# Designing an antibody Fv against the OriC-binding nucleoid-associated protein

Target, the OriC-binding nucleoid-associated protein from Erwiniaceae: MTVHDYLLKFRKVSSLDSLERLFDHLNYSLTDEQDIINMYRAADHRRAELVSGGRLFDLGQVPKSVWHYVV

Starting Fv, each chain numbered sequentially: VH: EVQLVESGGGLVQPGGSLRLSCSASGFTFSSSLMHWVRQVPGKGLVWISFTRSPGSLTAYADSVRGRFIISRDNAKNTLYLEMNNLRGEDTAVYYCARDIRGRFDWGQGTLVTVSS VL: DIQLTQSPDSLAVSLGERATINCKSSQSLDDSFFGHSKLNWYQQRPGQPPRLLIHWALIRASGVPDRFSGSGFGTDFTLTITSLQAEDVAIYYCQQATFRRSTFGQGTKLEIK

In silico complex, binder last:
Amino acid sequence: MTVHDYLLKFRKVSSLDSLERLFDHLNYSLTDEQDIINMYRAADHRRAELVSGGRLFDLGQVPKSVWHYVV
Amino acid sequence: EVQLVESGGGLVQPGGSLRLSCSASGFTFSSSLMHWVRQVPGKGLVWISFTRSPGSLTAYADSVRGRFIISRDNAKNTLYLEMNNLRGEDTAVYYCARDIRGRFDWGQGTLVTVSS
Amino acid sequence: DIQLTQSPDSLAVSLGERATINCKSSQSLDDSFFGHSKLNWYQQRPGQPPRLLIHWALIRASGVPDRFSGSGFGTDFTLTITSLQAEDVAIYYCQQATFRRSTFGQGTKLEIK
Repeated sequence: MTVHDYLLKFRKVSSLDSLERLFDHLNYSLTDEQDIINMYRAADHRRAELVSGGRLFDLGQVPKSVWHYVV
Repeated sequence: EVQLVESGGGLVQPGGSLRLSCSASGFTFSSSLMHWVRQVPGKGLVWISFTRSPGSLTAYADSVRGRFIISRDNAKNTLYLEMNNLRGEDTAVYYCARDIRGRFDWGQGTLVTVSS
Repeated sequence: DIQLTQSPDSLAVSLGERATINCKSSQSLDDSFFGHSKLNWYQQRPGQPPRLLIHWALIRASGVPDRFSGSGFGTDFTLTITSLQAEDVAIYYCQQATFRRSTFGQGTKLEIK
């Protein structure tokens, strides 16, 4: 699955708590290294969206200032 | 609170074997990426190995591949490092680390000394 | 593997002055999908495990004083300590954290002049 495919999965949840539960599930269940990398990238992107009040960004378009709020 | 407690370090002869344990609490261990990192006294940090949860990837630094075996017991929240055919160069403090999106939470370390 | 080279290996800086530590990577640590670099900085005081200072090249970890800052992108990164304090005597390490395999710089020892 691509980064975008995982981002669509993560966009189905609306809170950091539910995001981290879905992330933990995928992190436990995935075995393919490229799928894991793509999933991690999508999760970070979604964390940035959620700390921005749920604002959606295209991949690669998260403002640098937003990353200061991703813990 | 996150706690990582390493144990099993000690004095061992060259060619010997030793198994380190890392007891984890305060987080969901079964889904966590875990690492071993060592530090020769007075020297820098050197990554050794990592493991993912069950069905999982493992990897090793070249200096330990074939001699060290990382494993985990998710039911006991414990990470292991089985060290075989130990050499003087393996003398170090061994740290267990939890990986949080590339950032490490560290245990206190356990000293392994390989000496005649 | 990605090699990290720190410079200098050691430095001595007067209290209240600025210390600058560099880390150079053999490969870019930038992620093309995001605006951050997969490089972290740690402080290790004698007899203690490492402590995270900066993550993703730029972002101070919780509880880290404002006098610590990170900068850089690509292959060239800098840790800056302004208004140096006595408690800042430590060894500083950069870490690359791409794709769950990790490597560390050789360390930079900071002392009070």

Nothing was measured at the bench; every structure and outcome here was computed.

## The light-chain loops and heavy CDR-H2

Round 1 made the replacement light H36R, at a CDR-L1 histidine that rested against target Trp67. It was predicted to diminish binding, and the starting design remained the parent. The variant could not be placed reliably; a long, charged side chain may have suited the tryptophan surface poorly.

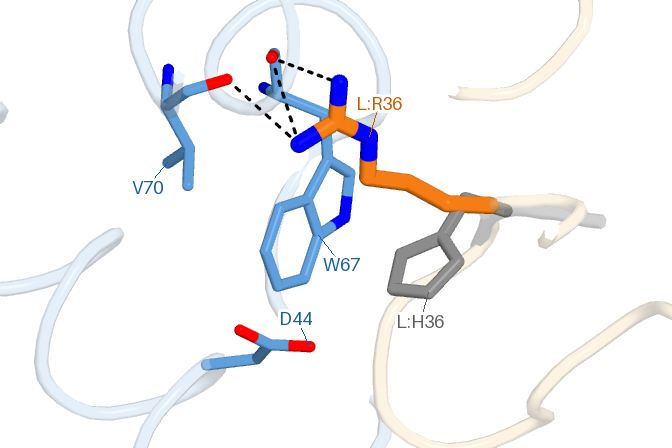
Light H36R, with the old side chain in gray, the new one in orange, and target Asp44, Trp67 and Val70 in blue. Only one of the repeated predictions is pictured each time, with dashes for its possible hydrogen bonds; some don't hold up in repeat predictions, and the text doesn't count them.

Round 2 tried heavy G55Q, at a CDR-H2 glycine with no lasting target contact. Predicted binding stayed about level, and the glycine was kept. Glutamine only grazed target Thr31, probably adding little, while light Ile59 lost contact with target Trp67 and His68.

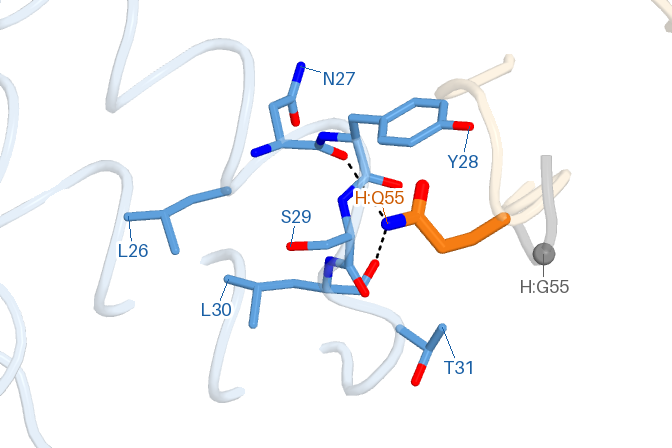
Heavy G55Q beside target Leu26 through Thr31.

Round 3 combined light D31W + R100L. Light Asp31 had formed a salt bridge with target Arg41, and light Arg100 had brushed target Glu33. The pair left predicted binding essentially unchanged and was dropped. The tryptophan lay against Arg41, the leucine met target Ile36 and Tyr40, and light Arg101 paired with Glu33. Losses elsewhere, at target Val3, Asn27 and Trp67, may have offset these gains.

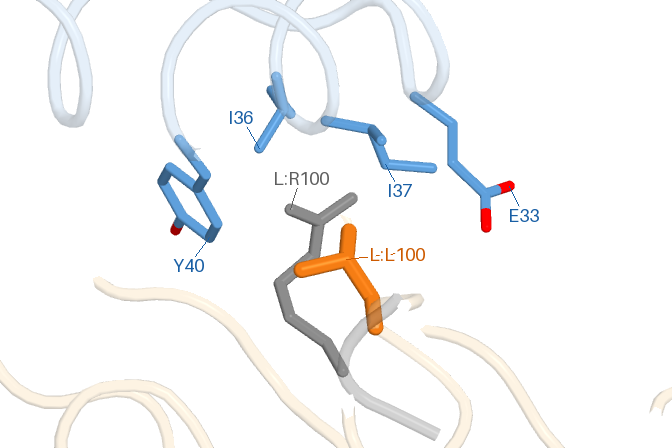
Light R100L with target Glu33, Ile36, Ile37 and Tyr40.

## The heavy-chain loops and the tip of CDR-L1

Round 4 introduced heavy R101I in CDR-H3. The arginine had hydrogen-bonded to the backbone of target Val71 and leaned on target Arg47 despite their like charges. The replacement was predicted to diminish binding and was discarded. No reliable pose emerged, but isoleucine has no side-chain donor, so the lost hydrogen bond may have outweighed any relief from repulsion.

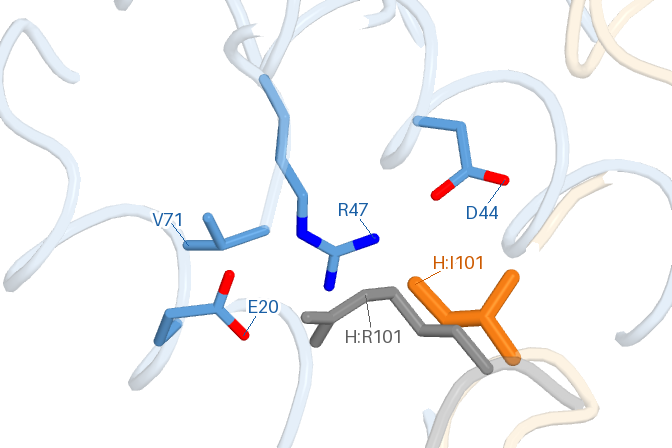
Heavy R101I, overlaid on the parent's pose, with target Glu20, Asp44, Arg47 and Val71.

In round 5, heavy L33N replaced a CDR-H1 leucine that had scarcely reached target Tyr40. This was predicted to boost binding, and the variant became the parent. Asparagine hydrogen-bonded to the tyrosine, suggesting that a small polar group served better here than a marginal hydrophobic contact.

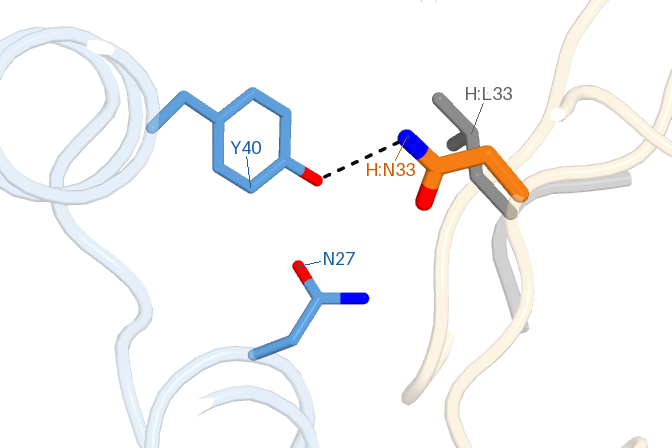
Heavy L33N near target Asn27 and Tyr40.

Round 6 joined heavy S31K + light F34L. The serine had touched target Asp24 and made a backbone hydrogen bond to target Asn27; the phenylalanine had lain against target Asp44 and Trp67. A large boost in binding was predicted, and both replacements were carried forward. Lysine formed a salt bridge with Asp24, while heavy Ser53 took over the bond to Asn27. Leucine settled among target Arg41, Asp44, His45 and Trp67, its backbone bonding to the tryptophan. Charge pairing and a closer fit could both have helped; this round did not separate them.

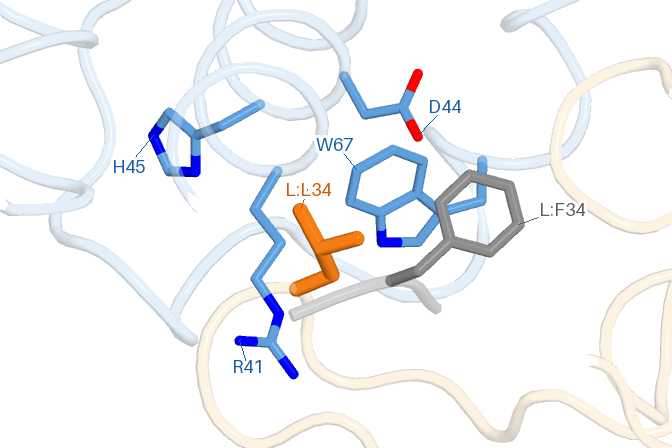
Light F34L among target Arg41, Asp44, His45 and Trp67.

Round 7 tested heavy S53H, at the serine whose backbone now bonded to target Asn27. Modelled binding hardly moved, so the parent stood. Histidine packed against target Tyr28 instead, apparently an even trade.

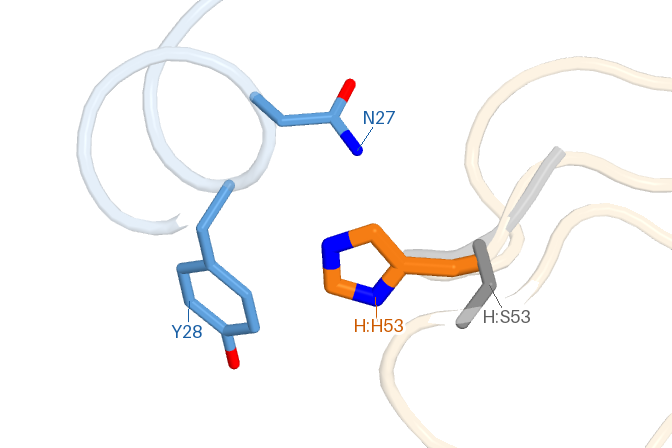
Heavy S53H beside target Asn27 and Tyr28.

Round 8 brought heavy I100F + light F33Y. The isoleucine had no steady partner, whereas light Phe33 had touched target Val3 and Arg41 and shared a backbone hydrogen bond with target Gly60. Together they were predicted to boost binding, and both entered the parent. Tyrosine preserved the old contacts, and heavy Phe100 reached target Val71. Nearby, heavy Arg103 bonded to the Val71 backbone, and heavy Arg101 switched its salt bridge from target Asp44 to Glu20. A better-seated CDR-H3 was a plausible cause, although neither replacement was tested alone.

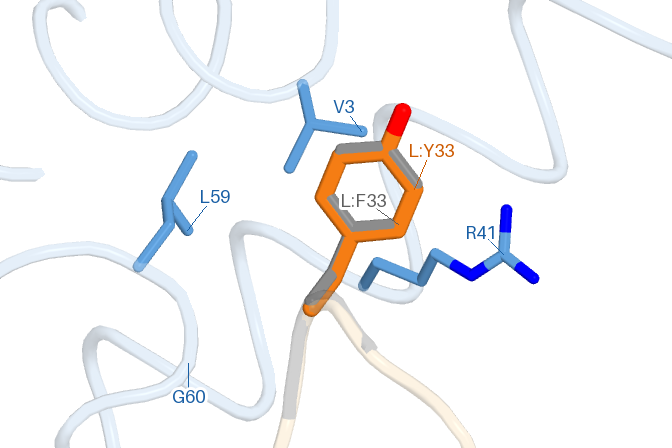
Light F33Y with target Val3, Arg41, Leu59 and Gly60.

Heavy L57I, in round 9, altered a CDR-H2 leucine lying against target Glu33. The prediction was for similar binding, and leucine stayed. Isoleucine only skimmed target Thr31 and Ile36, suggesting that the original contact had contributed little.

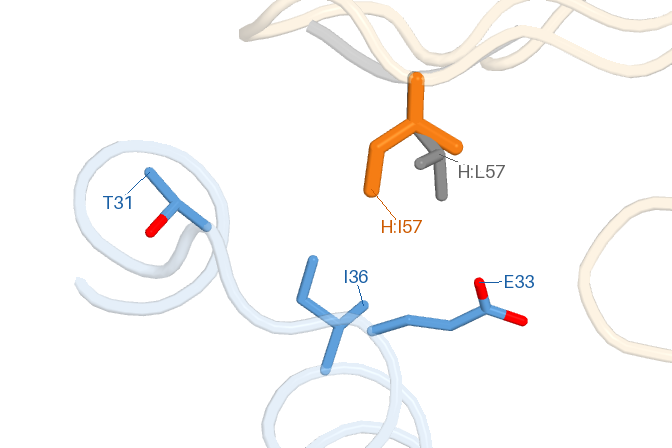
Heavy L57I near target Thr31, Glu33 and Ile36.

## Around target Arg41 and the C-terminal segment

Round 10 paired heavy S30R + light G35D. The serine had made no persistent contact, and the glycine had just reached target Lys64. The pair was predicted to diminish binding and was set aside. Arginine merely brushed target Tyr28, but aspartate hydrogen-bonded to target His45, Trp67 and the backbone from Gly60 to Val62. Meanwhile, light Leu34 lost its contacts with target Asp44 and His45 and its bond to Trp67. Disturbing that leucine, or stripping water from a charged group, may have cost more than the new bonds returned.

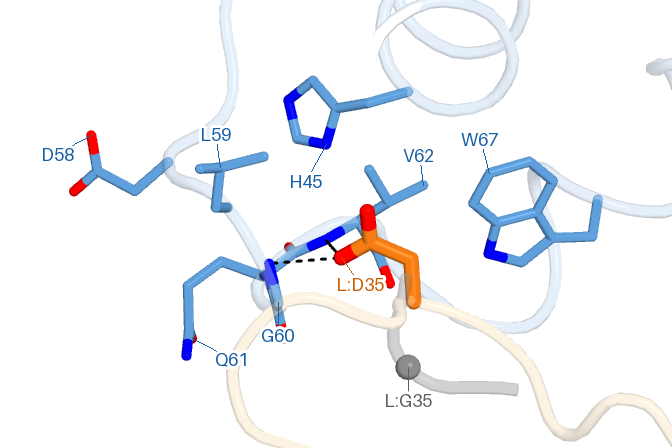
Light G35D with target His45, Asp58 through Val62, and Trp67.

Round 11 made heavy R103T, at the arginine bonded to the backbone of target Val71. Predicted binding diminished, so arginine was retained. Threonine found no stable contact, probably because it was too short to reach the target's C-terminus.

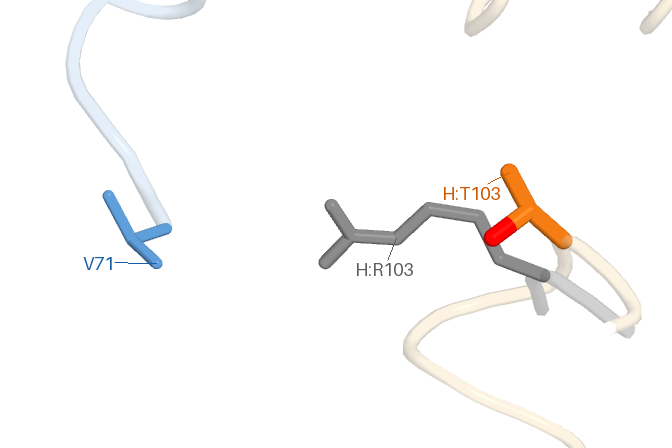
Heavy R103T and target Val71.

In round 12, heavy P54F + light D31S changed a proline resting on target Tyr28 and the aspartate paired with target Arg41. The combination was predicted to diminish binding sharply and went no further. Without a dependable pose, no new contacts could be read. Losing the salt bridge, exchanging a rigid proline for a bulky aromatic, or both could have been responsible.

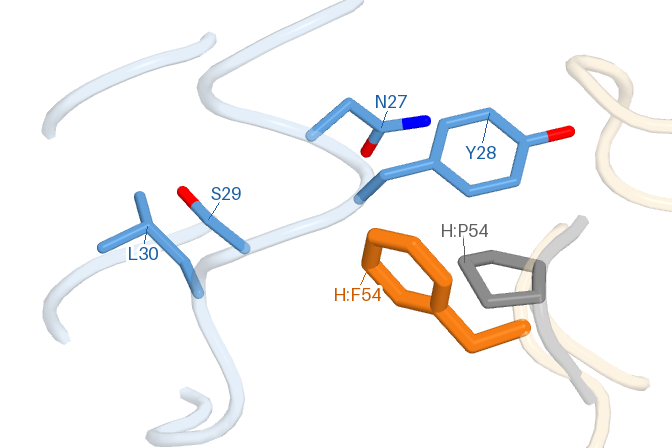
Heavy P54F, overlaid on the parent's pose, with target Asn27 through Leu30.

Round 13 changed that same partner of target Arg41 alone, through light D31G. Binding was predicted to diminish greatly, and the aspartate stayed. The pose was again uncertain. This position seemed to need a side chain able to engage Arg41: glycine offered none, whereas the tryptophan tolerated in the round 3 pair had supplied packing in place of charge.

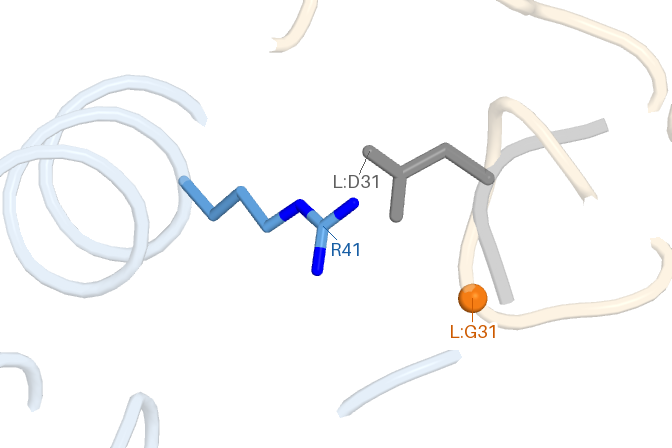
Light D31G and target Arg41.

Round 14 applied light L34F, restoring the starting residue where leucine had nestled among target Arg41, Asp44, His45 and Trp67. This steeply diminished predicted binding and was not adopted. Phenylalanine touched the same residues but lacked the backbone hydrogen bond to Trp67. The result supported a real contribution from leucine in round 6, perhaps because its smaller, branched side chain fitted better than a flat ring.

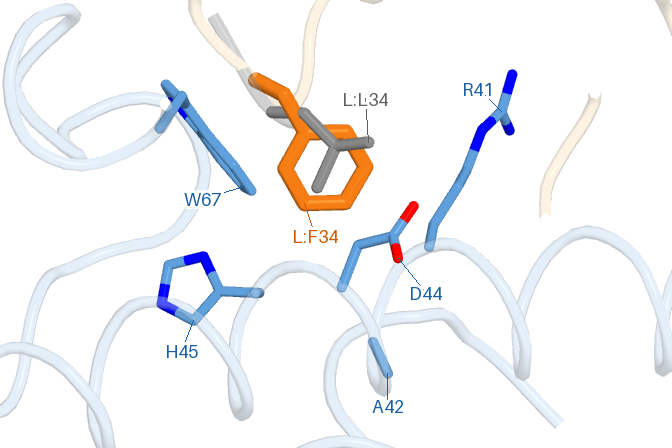
Light L34F among target Arg41, Asp44, His45 and Trp67.

Round 15 tried light H36V, at the histidine lying on target Trp67. Valine was predicted to boost binding and joined the parent. It kept the Trp67 contact, while light Trp56 lost touch with target Val70, so the contacts alone did not explain the gain. Taken with the arginine of round 1, the result suggested a preference for a compact, nonpolar side chain.

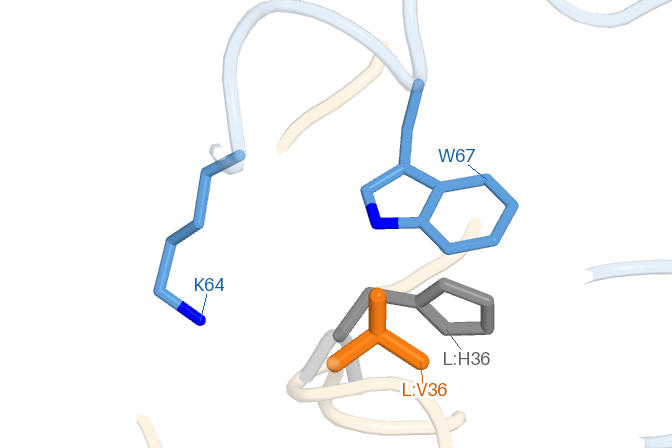
Light H36V beside target Lys64 and Trp67.

Round 16 combined light L34Y + I59V. The leucine still touched target Arg41, Asp44, His45 and Trp67, now without its backbone bond, and the CDR-L2 isoleucine lay against target Trp67 and His68. Diminished binding was predicted, and neither replacement was kept. Valine held the same partners; tyrosine hydrogen-bonded to Asp44 and regained the backbone bond to Trp67, but left His45. Light Gly35 also lost its bond to target Lys64. As in round 14, a ring may have fitted poorly, whatever its hydrogen bonds, though the smaller valine could have shared the blame.

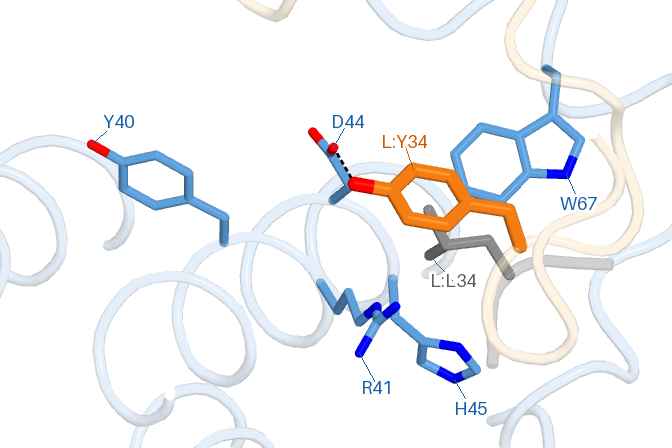
Light L34Y with target Tyr40, Arg41, Asp44, His45 and Trp67.

## The target surface from Asp24 to Tyr40

Round 17 introduced light G35L + F99I. The glycine backbone had bonded to target Lys64, and the CDR-L3 phenylalanine had covered target Glu33, Ile36, Ile37 and Tyr40. The pair was predicted to diminish binding, leaving the parent in place. Leucine touched target Gly60 and gave up the Lys64 bond, while isoleucine kept the ring's partners. Either lost glycine flexibility or a smaller packing surface might have accounted for the decline.

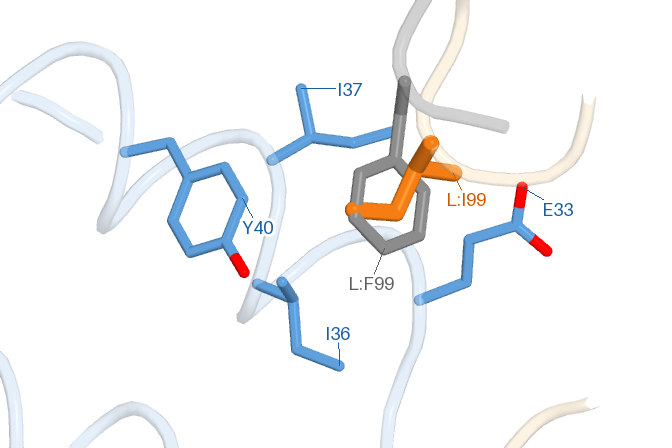
Light F99I against target Glu33, Ile36, Ile37 and Tyr40.

Round 18 tested heavy K31R + R52P. The lysine had paired with target Asp24; the arginine had hydrogen-bonded to target Asn27 and Leu30 and touched target Ile36. Predicted binding remained much the same, and the parent was retained. Heavy Arg31 preserved the salt bridge, but proline made no steady contact. Heavy Asn33 recovered its bond to target Tyr40, which had lapsed. That may have compensated in part, though the contacts did not fully explain the tolerance.

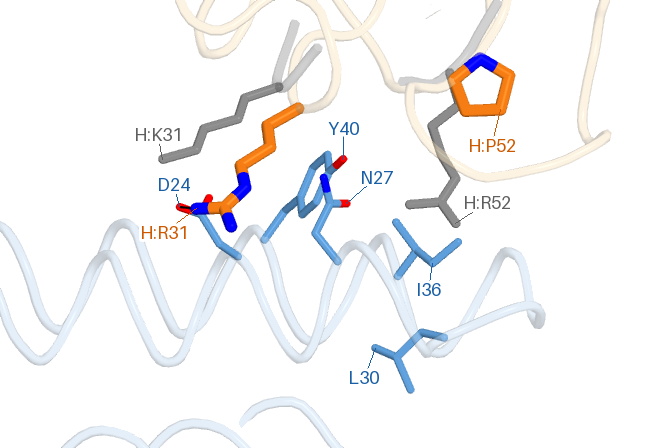
Heavy K31R + R52P with target Asp24, Asn27, Leu30, Ile36 and Tyr40.

## The whole interface

The best design carried heavy S31K + L33N + I100F and light F33Y + F34L + H36V. Together these were predicted to boost binding greatly over the start, with a confidently modelled interface.

Final Fv: VH: EVQLVESGGGLVQPGGSLRLSCSASGFTFSKSNMHWVRQVPGKGLVWISFTRSPGSLTAYADSVRGRFIISRDNAKNTLYLEMNNLRGEDTAVYYCARDFRGRFDWGQGTLVTVSS VL: DIQLTQSPDSLAVSLGERATINCKSSQSLDDSYLGVSKLNWYQQRPGQPPRLLIHWALIRASGVPDRFSGSGFGTDFTLTITSLQAEDVAIYYCQQATFRRSTFGQGTKLEIK

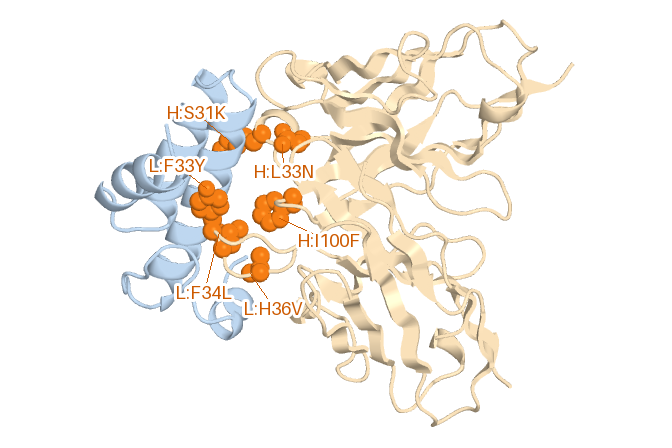
The final complex, with the target in pale blue, the binder in pale orange, and side chains differing from the start as orange spheres.

On the light chain, the predictions favored a closely fitted CDR-L1: Asp31 to engage target Arg41, Leu34 between target His45 and Trp67, and a small hydrophobic Val36 against that tryptophan. Light Tyr33, Gly35, Ile59 and Phe99 completed this surface, though they were varied only in pairs.

On the heavy chain, they favored Arg101 and Arg103 reaching the backbone of target Val71, and a small polar Asn33. An aromatic at heavy position 100 and a positive charge at heavy position 31, facing target Asp24, had support only from paired replacements. CDR-H2 tolerated several changes without benefit.

The predictions argued against rings at light position 34, arginine at light position 36, removing the side chain at light position 31, and shortening either of those CDR-H3 arginines. Extra hydrogen bonds did not ensure better predicted binding when the surrounding fit was disturbed.